The starting design was a 66-residue minibinder modelled against an MxaD family protein from Gammaproteobacteria.

Target sequence: MARHTILLDTTVDLPVERVFDVFADHRRFGKLLGAPIKKVDASPVPGDPNGVGSVRHIGVGPVSFQEEVTRFERPELIEYKVIQGGPIKNHAGRIEFKALEQGCQVTYRVAFDPKVPMTGGVIEKALRDALGKALKKLPKVA

Starting binder: MDKEKYKKRREELLEELEKIVKKNRKKFKEEVKNSPDFSEEMKEFYKDIDELFAFVKLFVFADDED

Modelled complex:
Amino acid sequence: MARHTILLDTTVDLPVERVFDVFADHRRFGKLLGAPIKKVDASPVPGDPNGVGSVRHIGVGPVSFQEEVTRFERPELIEYKVIQGGPIKNHAGRIEFKALEQGCQVTYRVAFDPKVPMTGGVIEKALRDALGKALKKLPKVA
Amino acid sequence: MDKEKYKKRREELLEELEKIVKKNRKKFKEEVKNSPDFSEEMKEFYKDIDELFAFVKLFVFADDED
Repeated sequence: MARHTILLDTTVDLPVERVFDVFADHRRFGKLLGAPIKKVDASPVPGDPNGVGSVRHIGVGPVSFQEEVTRFERPELIEYKVIQGGPIKNHAGRIEFKALEQGCQVTYRVAFDPKVPMTGGVIEKALRDALGKALKKLPKVA
Repeated sequence: MDKEKYKKRREELLEELEKIVKKNRKKFKEEVKNSPDFSEEMKEFYKDIDELFAFVKLFVFADDED
């Protein structure tokens, strides 16, 4: 089976708007993940420059990849996909934010297929670890 | 934070990846050895491998608590 999925769910004792802003701002998102942002192309739609159609360019030495925001519904939802580069295809990322009586719940979903056969498991483990660490850092950075 | 546990997991993931890549490289080379486009297909494969390692290393080395 080629399709790999990641699902992480956590709660953060902070207002949903503050948590959303960390993921919405491309440079803050990159810092949260430890992913160097080379460039940000603002959304072509009036409103939030990080909204639908915006693209973050992540550079790692001579290698880079690009992620485009496909849904942006403040303060509840961000969806994005890899549009160029990286070791994956058919990628989908989805981050859901739900206000709680105290704090908020963040649900992070990633799905992808590996470009190179049999590598999906290692990619999944690396991403799951990085996303898990990122979610643990939220109270410090939001 | 368990710094030694993270370091060990990172090493294990990279070792696992190297084993998988070695197997894939051997299999792919055999599959394309008689292709009129052999050289170009091998270049594309190595490009995919470079992207793979860079991506995995990015996320396994994304620990800034040290």

The binder sat on two helices. The first ran along the target helix bearing Val122, Lys125 and Asp129 and reached the loop at Val116 to Met118. The second laid binder residues Leu52, Phe55, Leu58 and Phe59 into a hydrophobic patch including the target's Phe65, Pro87, Ile123 and Leu127. All structures and effects on binding described here were computed, not measured.

The first mutant, Arg9→Lys, was predicted to keep the strength of the starting design, which remained the baseline. Arginine had formed a salt bridge with target Asp129, whereas lysine made no steady contact. Binder Leu13 gained packing on target Val122 and Ala126, while binder Arg10 neared the like-charged target Lys133. The salt bridge appeared dispensable.

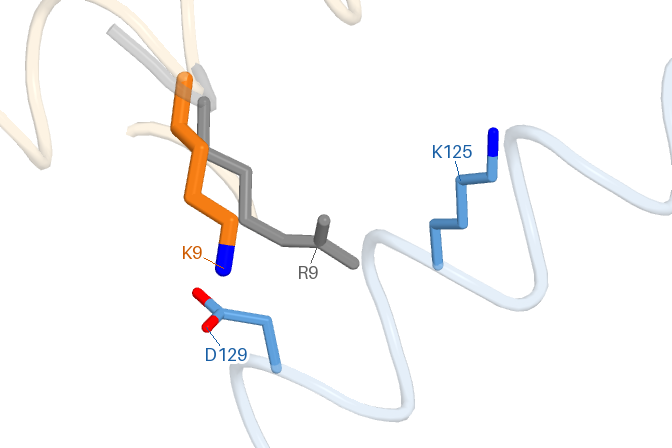
Arg9→Lys beside target Lys125 and Asp129, with the old side chain gray, the new one orange and target residues blue. Each close-up shows one of several predicted models, with close polar atoms joined by dashes; the description keeps to bonds found in a majority of the models.

Bearing Glu16→Leu, Ile20→Tyr, Leu58→His and Phe59→Met, the binder was predicted to bind far less strongly. It could not be placed reliably, so the new contacts were unknown. Losing the salt bridge from Glu16 to target Lys125, or putting polar histidine against target Val60 and Phe65, might have hurt, but no single mutation could be blamed.

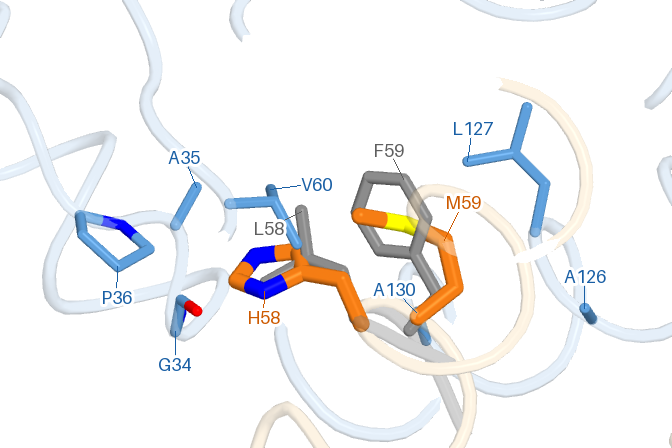
Phe59→Met and Leu58→His with target Ala35, Val60, Ala126, Leu127 and Ala130.

With Phe59→Val, the modelled complex held about as well as before. Valine kept the packing on target Ala126 and Leu127 but fell short of Ala130. Binder Leu13 picked up target Ala126, and binder Val56 lost target Val122. A smaller hydrophobic side chain seemed sufficient, though it offered no reason to change the baseline.

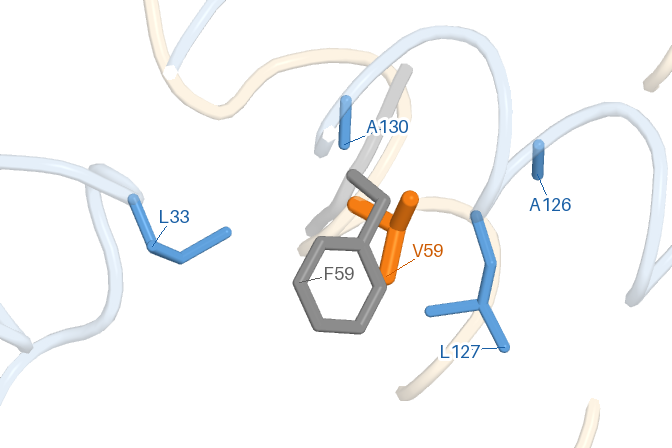
Phe59→Val with target Leu33, Ala126, Leu127 and Ala130.

The mutant combining Tyr46→Asp, Glu51→Val, Leu58→Met and Phe59→Met gained predicted strength and became the baseline. Position 46 made no steady contact in either form. Position 51 traded packing on target Val63 and a salt bridge with Lys115 for packing on Gly86. Met58 kept leucine's contacts with target Ala35, Val60 and Phe65 and added Ile58. Met59 covered the same residues as phenylalanine, while binder Phe55 lost target Leu127. Flexible methionines may have fitted the patch better, but the gain belonged to the set as a whole.

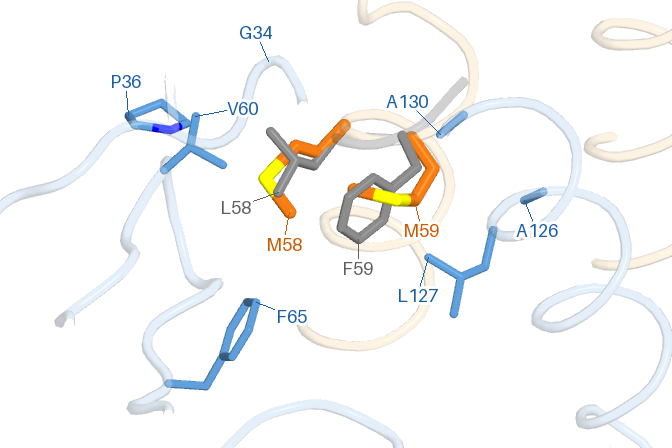
Leu58→Met and Phe59→Met with target Val60, Phe65, Ala126, Leu127 and Ala130.

Bearing Val60→Leu, the binder was predicted to bind more strongly, and this mutation was carried forward too. Near the end of the second helix, valine had packed only on target Ala126. Leucine also reached Asp129, and its backbone hydrogen-bonded to Lys133. Binder Tyr6 gained packing and a hydrogen bond with target Asp129 as binder Arg9 lost its salt bridge there. The longer side chain probably helped seat this end of the interface.

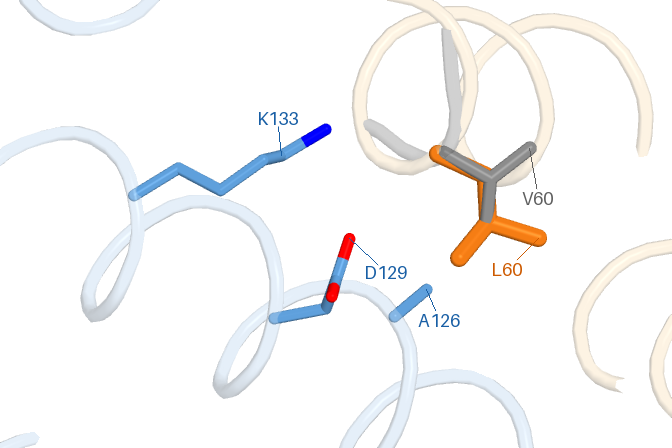
Val60→Leu with target Ala126, Asp129 and Lys133.

Owing to Arg9→Phe, the modelled complex strengthened, giving a new baseline. Arginine, now without its salt bridge, had been lying near the positive charge of target Lys125. Phenylalanine packed on target Asp129, and binder Leu13 gained target Ala126. The likely benefit was the exchange of a repulsion for packing, which lysine, tried on the starting design, had been poorly suited to provide.

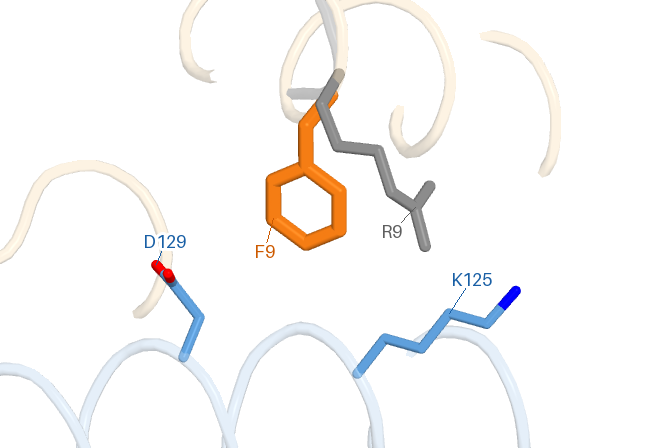
Arg9→Phe with target Lys125 and Asp129.

The interaction made by the Tyr6→Ser, Leu13→Phe, Glu16→Lys and Glu65→Met mutant lost much of its predicted strength, and the set was dropped. Serine gave up tyrosine's hydrogen bonds to target Asp129 and Lys133, and Lys16 lost both the salt bridge to Lys125 and the packing on Val122. Phe13 kept leucine's partners, while position 65 stayed off the target. Binder Phe9, Leu17 and Val56 also lost packing, although Phe45 and Val51 gained some. The missing polar contacts were plausible causes, but were not tested separately.

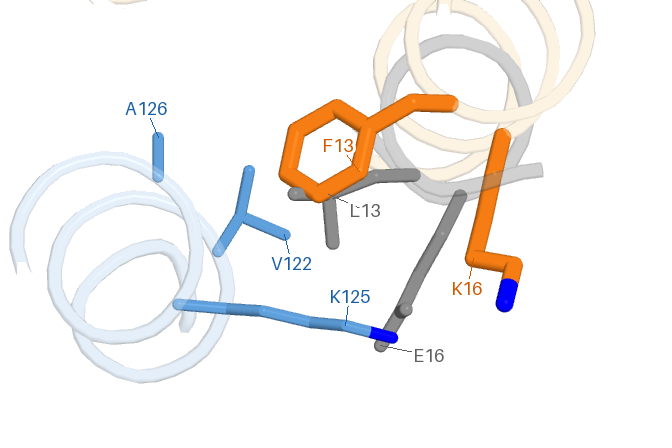
Leu13→Phe and Glu16→Lys with target Val122, Lys125 and Ala126.

Carrying Leu13→Asp alone, the binder was predicted to bind far less strongly. Leucine had covered target Val122, Lys125 and Ala126. Aspartate kept only Lys125, with which it formed a salt bridge, and binder Phe9 shifted from target Asp129 to Lys125. Binder Val56 and Met58 lost contacts too. The new ion pair apparently could not pay for placing a charge against a largely nonpolar surface.

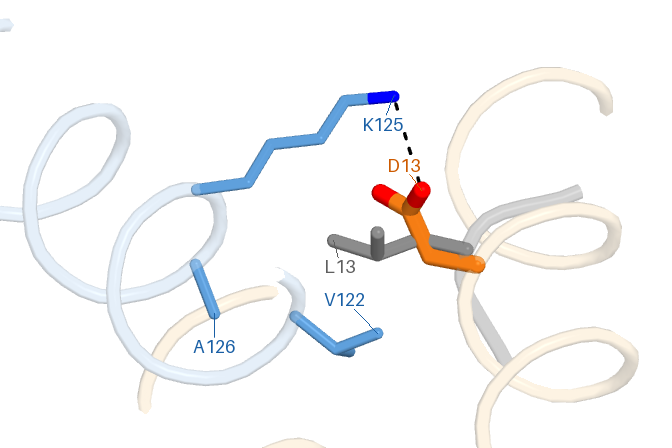
Leu13→Asp with target Val122, Lys125 and Ala126.

With Lys27→Ala, the computed complex stayed about as strong, and the baseline stood. Neither side chain made steady contact with the target, so this first-helix position seemed to contribute little.

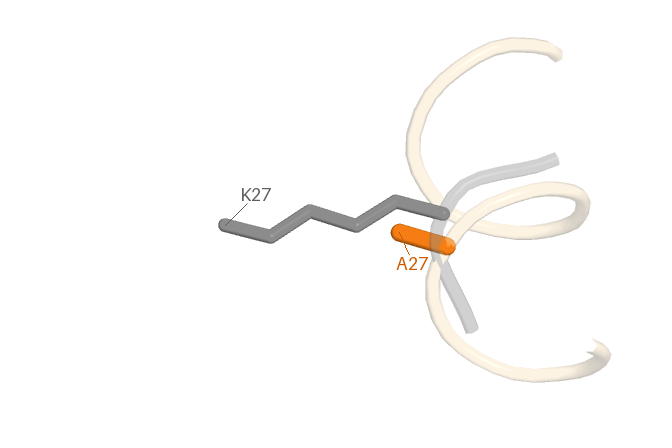
Lys27→Ala, with no target residue near enough to be drawn.

The mutant combining Leu13→Lys, Glu16→Lys, Phe55→Trp and Phe61→Tyr fell far below the baseline in predicted strength. Lys13 packed only on target Lys125, and Lys16 kept Val122 but lost the salt bridge. Trp55 added target Ile123 and Leu127 to Phe65 and Pro87, while position 61 lost a glancing contact with Lys133. Positive charges crowding target Lys125 were a likely liability, and any benefit from tryptophan could not be separated out.

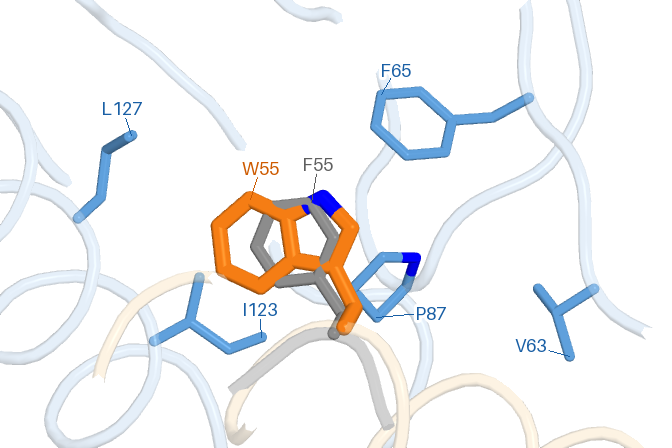
Phe55→Trp with target Val63, Phe65, Pro87, Ile123 and Leu127.

Bearing Ile20→Asn, the binder was predicted to bind less strongly, so isoleucine stayed. It had packed on target Met118, whereas asparagine only hydrogen-bonded to that residue's backbone. A short polar side chain apparently could not make up for the lost nonpolar contact.

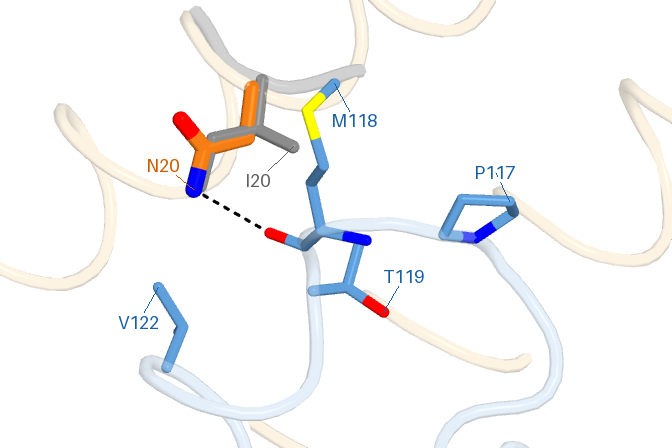
Ile20→Asn with target Pro117, Met118, Thr119 and Val122.

After Asp63→Asn, the modelled complex held as before, leaving the baseline in place. In the binder's tail, aspartate had packed on target Lys133 and formed a salt bridge with Lys137. Asparagine hydrogen-bonded to Lys137 and to the backbone of target Leu32, and the backbone of binder Ala62 bonded to target Lys133. Neutral hydrogen bonds seemed able to replace the ion pair.

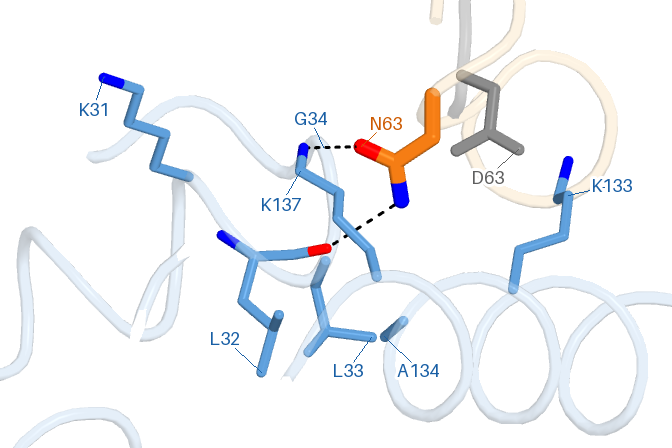
Asp63→Asn with target Leu32, Lys133 and Lys137.

The interaction made by the Ala54→Gly mutant kept about the baseline's predicted strength, and the mutation was not retained. Alanine had packed on target Pro62 and Val63, while glycine merely brushed Val63. That small contact appeared to matter little, even with a residue that generally favors helices less.

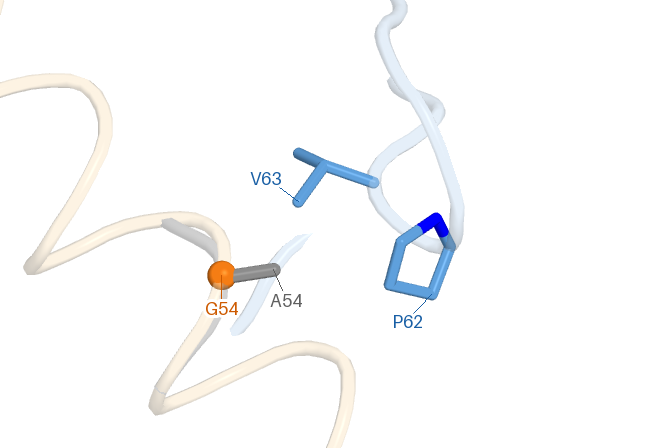
Ala54→Gly with target Pro62 and Val63.

Bearing Asp50→Tyr, the binder had essentially unchanged predicted affinity and did not displace the baseline. Tyrosine packed on target Pro62, which aspartate had only grazed. However, binder Ala54 lost target Pro62 and Val63, and binder Met58 lost target Phe65. The gain and losses may have cancelled.

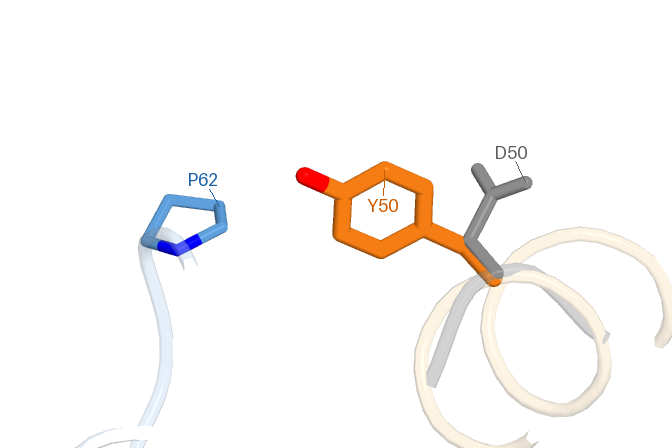
Asp50→Tyr with target Pro62.

With Ile20→Arg, the computed complex was about as strong as the baseline, which again stood. Like asparagine, arginine hydrogen-bonded to the backbone of target Met118, but it also packed on Val122, a contact binder Glu16 gave up. Its long aliphatic stem probably supplied the nonpolar surface that asparagine lacked.

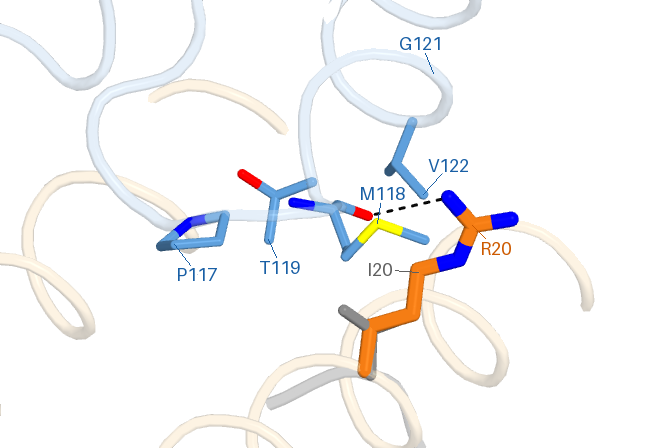
Ile20→Arg with target Pro117, Met118, Thr119 and Val122.

The mutant combining Phe9→Arg, Glu16→Leu, Asn24→Tyr and Phe55→Ile lost a great deal of predicted strength. No dependable binding arrangement emerged, so contacts could not explain the result. The set undid the helpful mutation at position 9 and removed side chains that had bonded to target Lys125 and Pro117 or packed on Phe65 and Pro87. Their separate costs remained unknown.

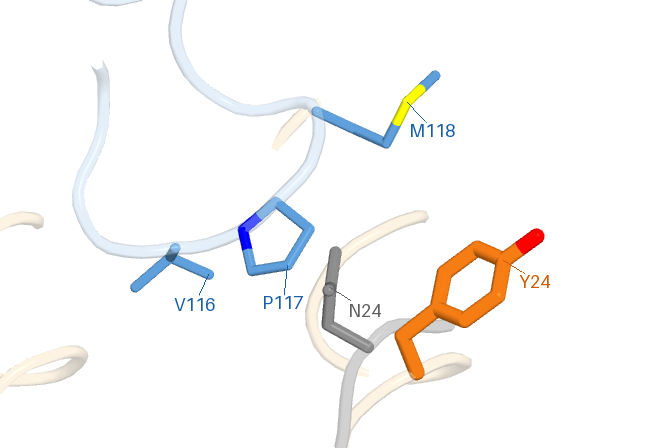
Asn24→Tyr, laid onto the earlier design's pose, with target Val116, Pro117 and Met118.

Bearing Leu13→Val, the binder was predicted to bind with about the same strength, and leucine was kept. Valine packed only on target Lys125. Binder Val56 gained target Ala126, and binder Leu17 lost target Thr119. Since valine gave up the same partners as aspartate without the penalty, aspartate's charge or poor fit in a helix probably mattered more than its size.

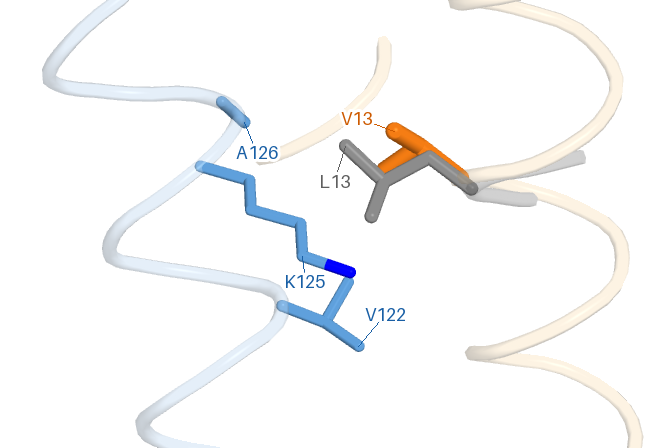
Leu13→Val with target Val122, Lys125 and Ala126.

With Asn24→Leu, the modelled complex held about as well as the baseline. Asparagine had packed on target Val116 and hydrogen-bonded to the backbone of Pro117, while leucine only skimmed the stretch from Val116 to Thr119. That hydrogen bond seemed optional, but leucine brought no gain and was not kept.

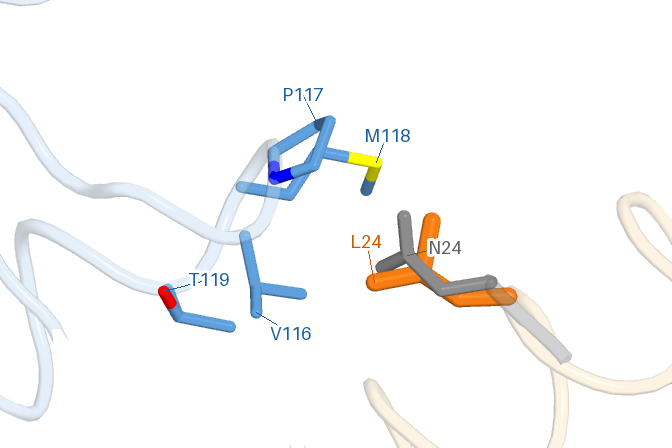
Asn24→Leu with target Val116, Pro117, Met118 and Thr119.

The best design overall was therefore the baseline reached with Arg9→Phe, which also carried Tyr46→Asp, Glu51→Val, Leu58→Met, Phe59→Met and Val60→Leu. It was predicted to bind far better than the start, with a confidently modelled interface.

Final binder: MDKEKYKKFREELLEELEKIVKKNRKKFKEEVKNSPDFSEEMKEFDKDIDVLFAFVKMMLFADDED

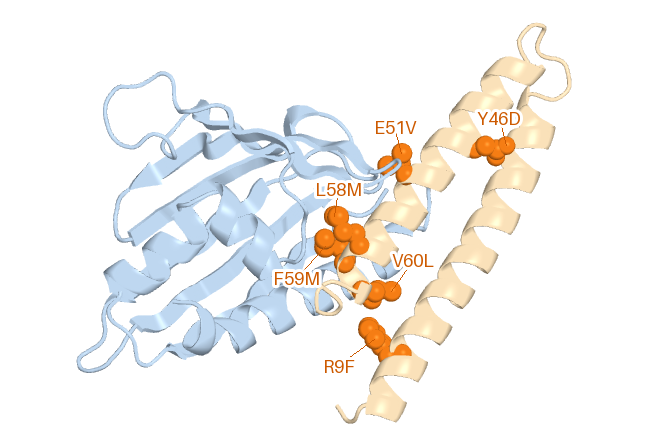
The final complex, with the target pale blue, the binder pale orange and side chains that differ from the start as orange spheres.

The predictions favored a hydrophobic second helix, with binder Leu52, Phe55, Met58 and Met59 covering the target patch around Phe65, Pro87, Ile123 and Leu127, and Leu60 extending toward Asp129. The methionines were supported only as part of a set, and valine had sufficed at position 59 in the starting design. On the first helix, they favored phenylalanine at 9, leucine or valine at 13, and a side chain with enough nonpolar surface at 20, either isoleucine or arginine. Binder Tyr6, bonded to target Asp129 and Lys133, and Glu16, paired with target Lys125, looked worth preserving, though each was only ever replaced alongside other mutations. Binder positions 24, 27, 50, 54 and 63 tolerated the single mutations tried. The predictions disfavored aspartate at 13, asparagine at 20 and, less certainly, positive charge near target Lys125. Across these mutants, a new salt bridge or hydrogen bond did not improve predicted binding when it came at the expense of nonpolar packing.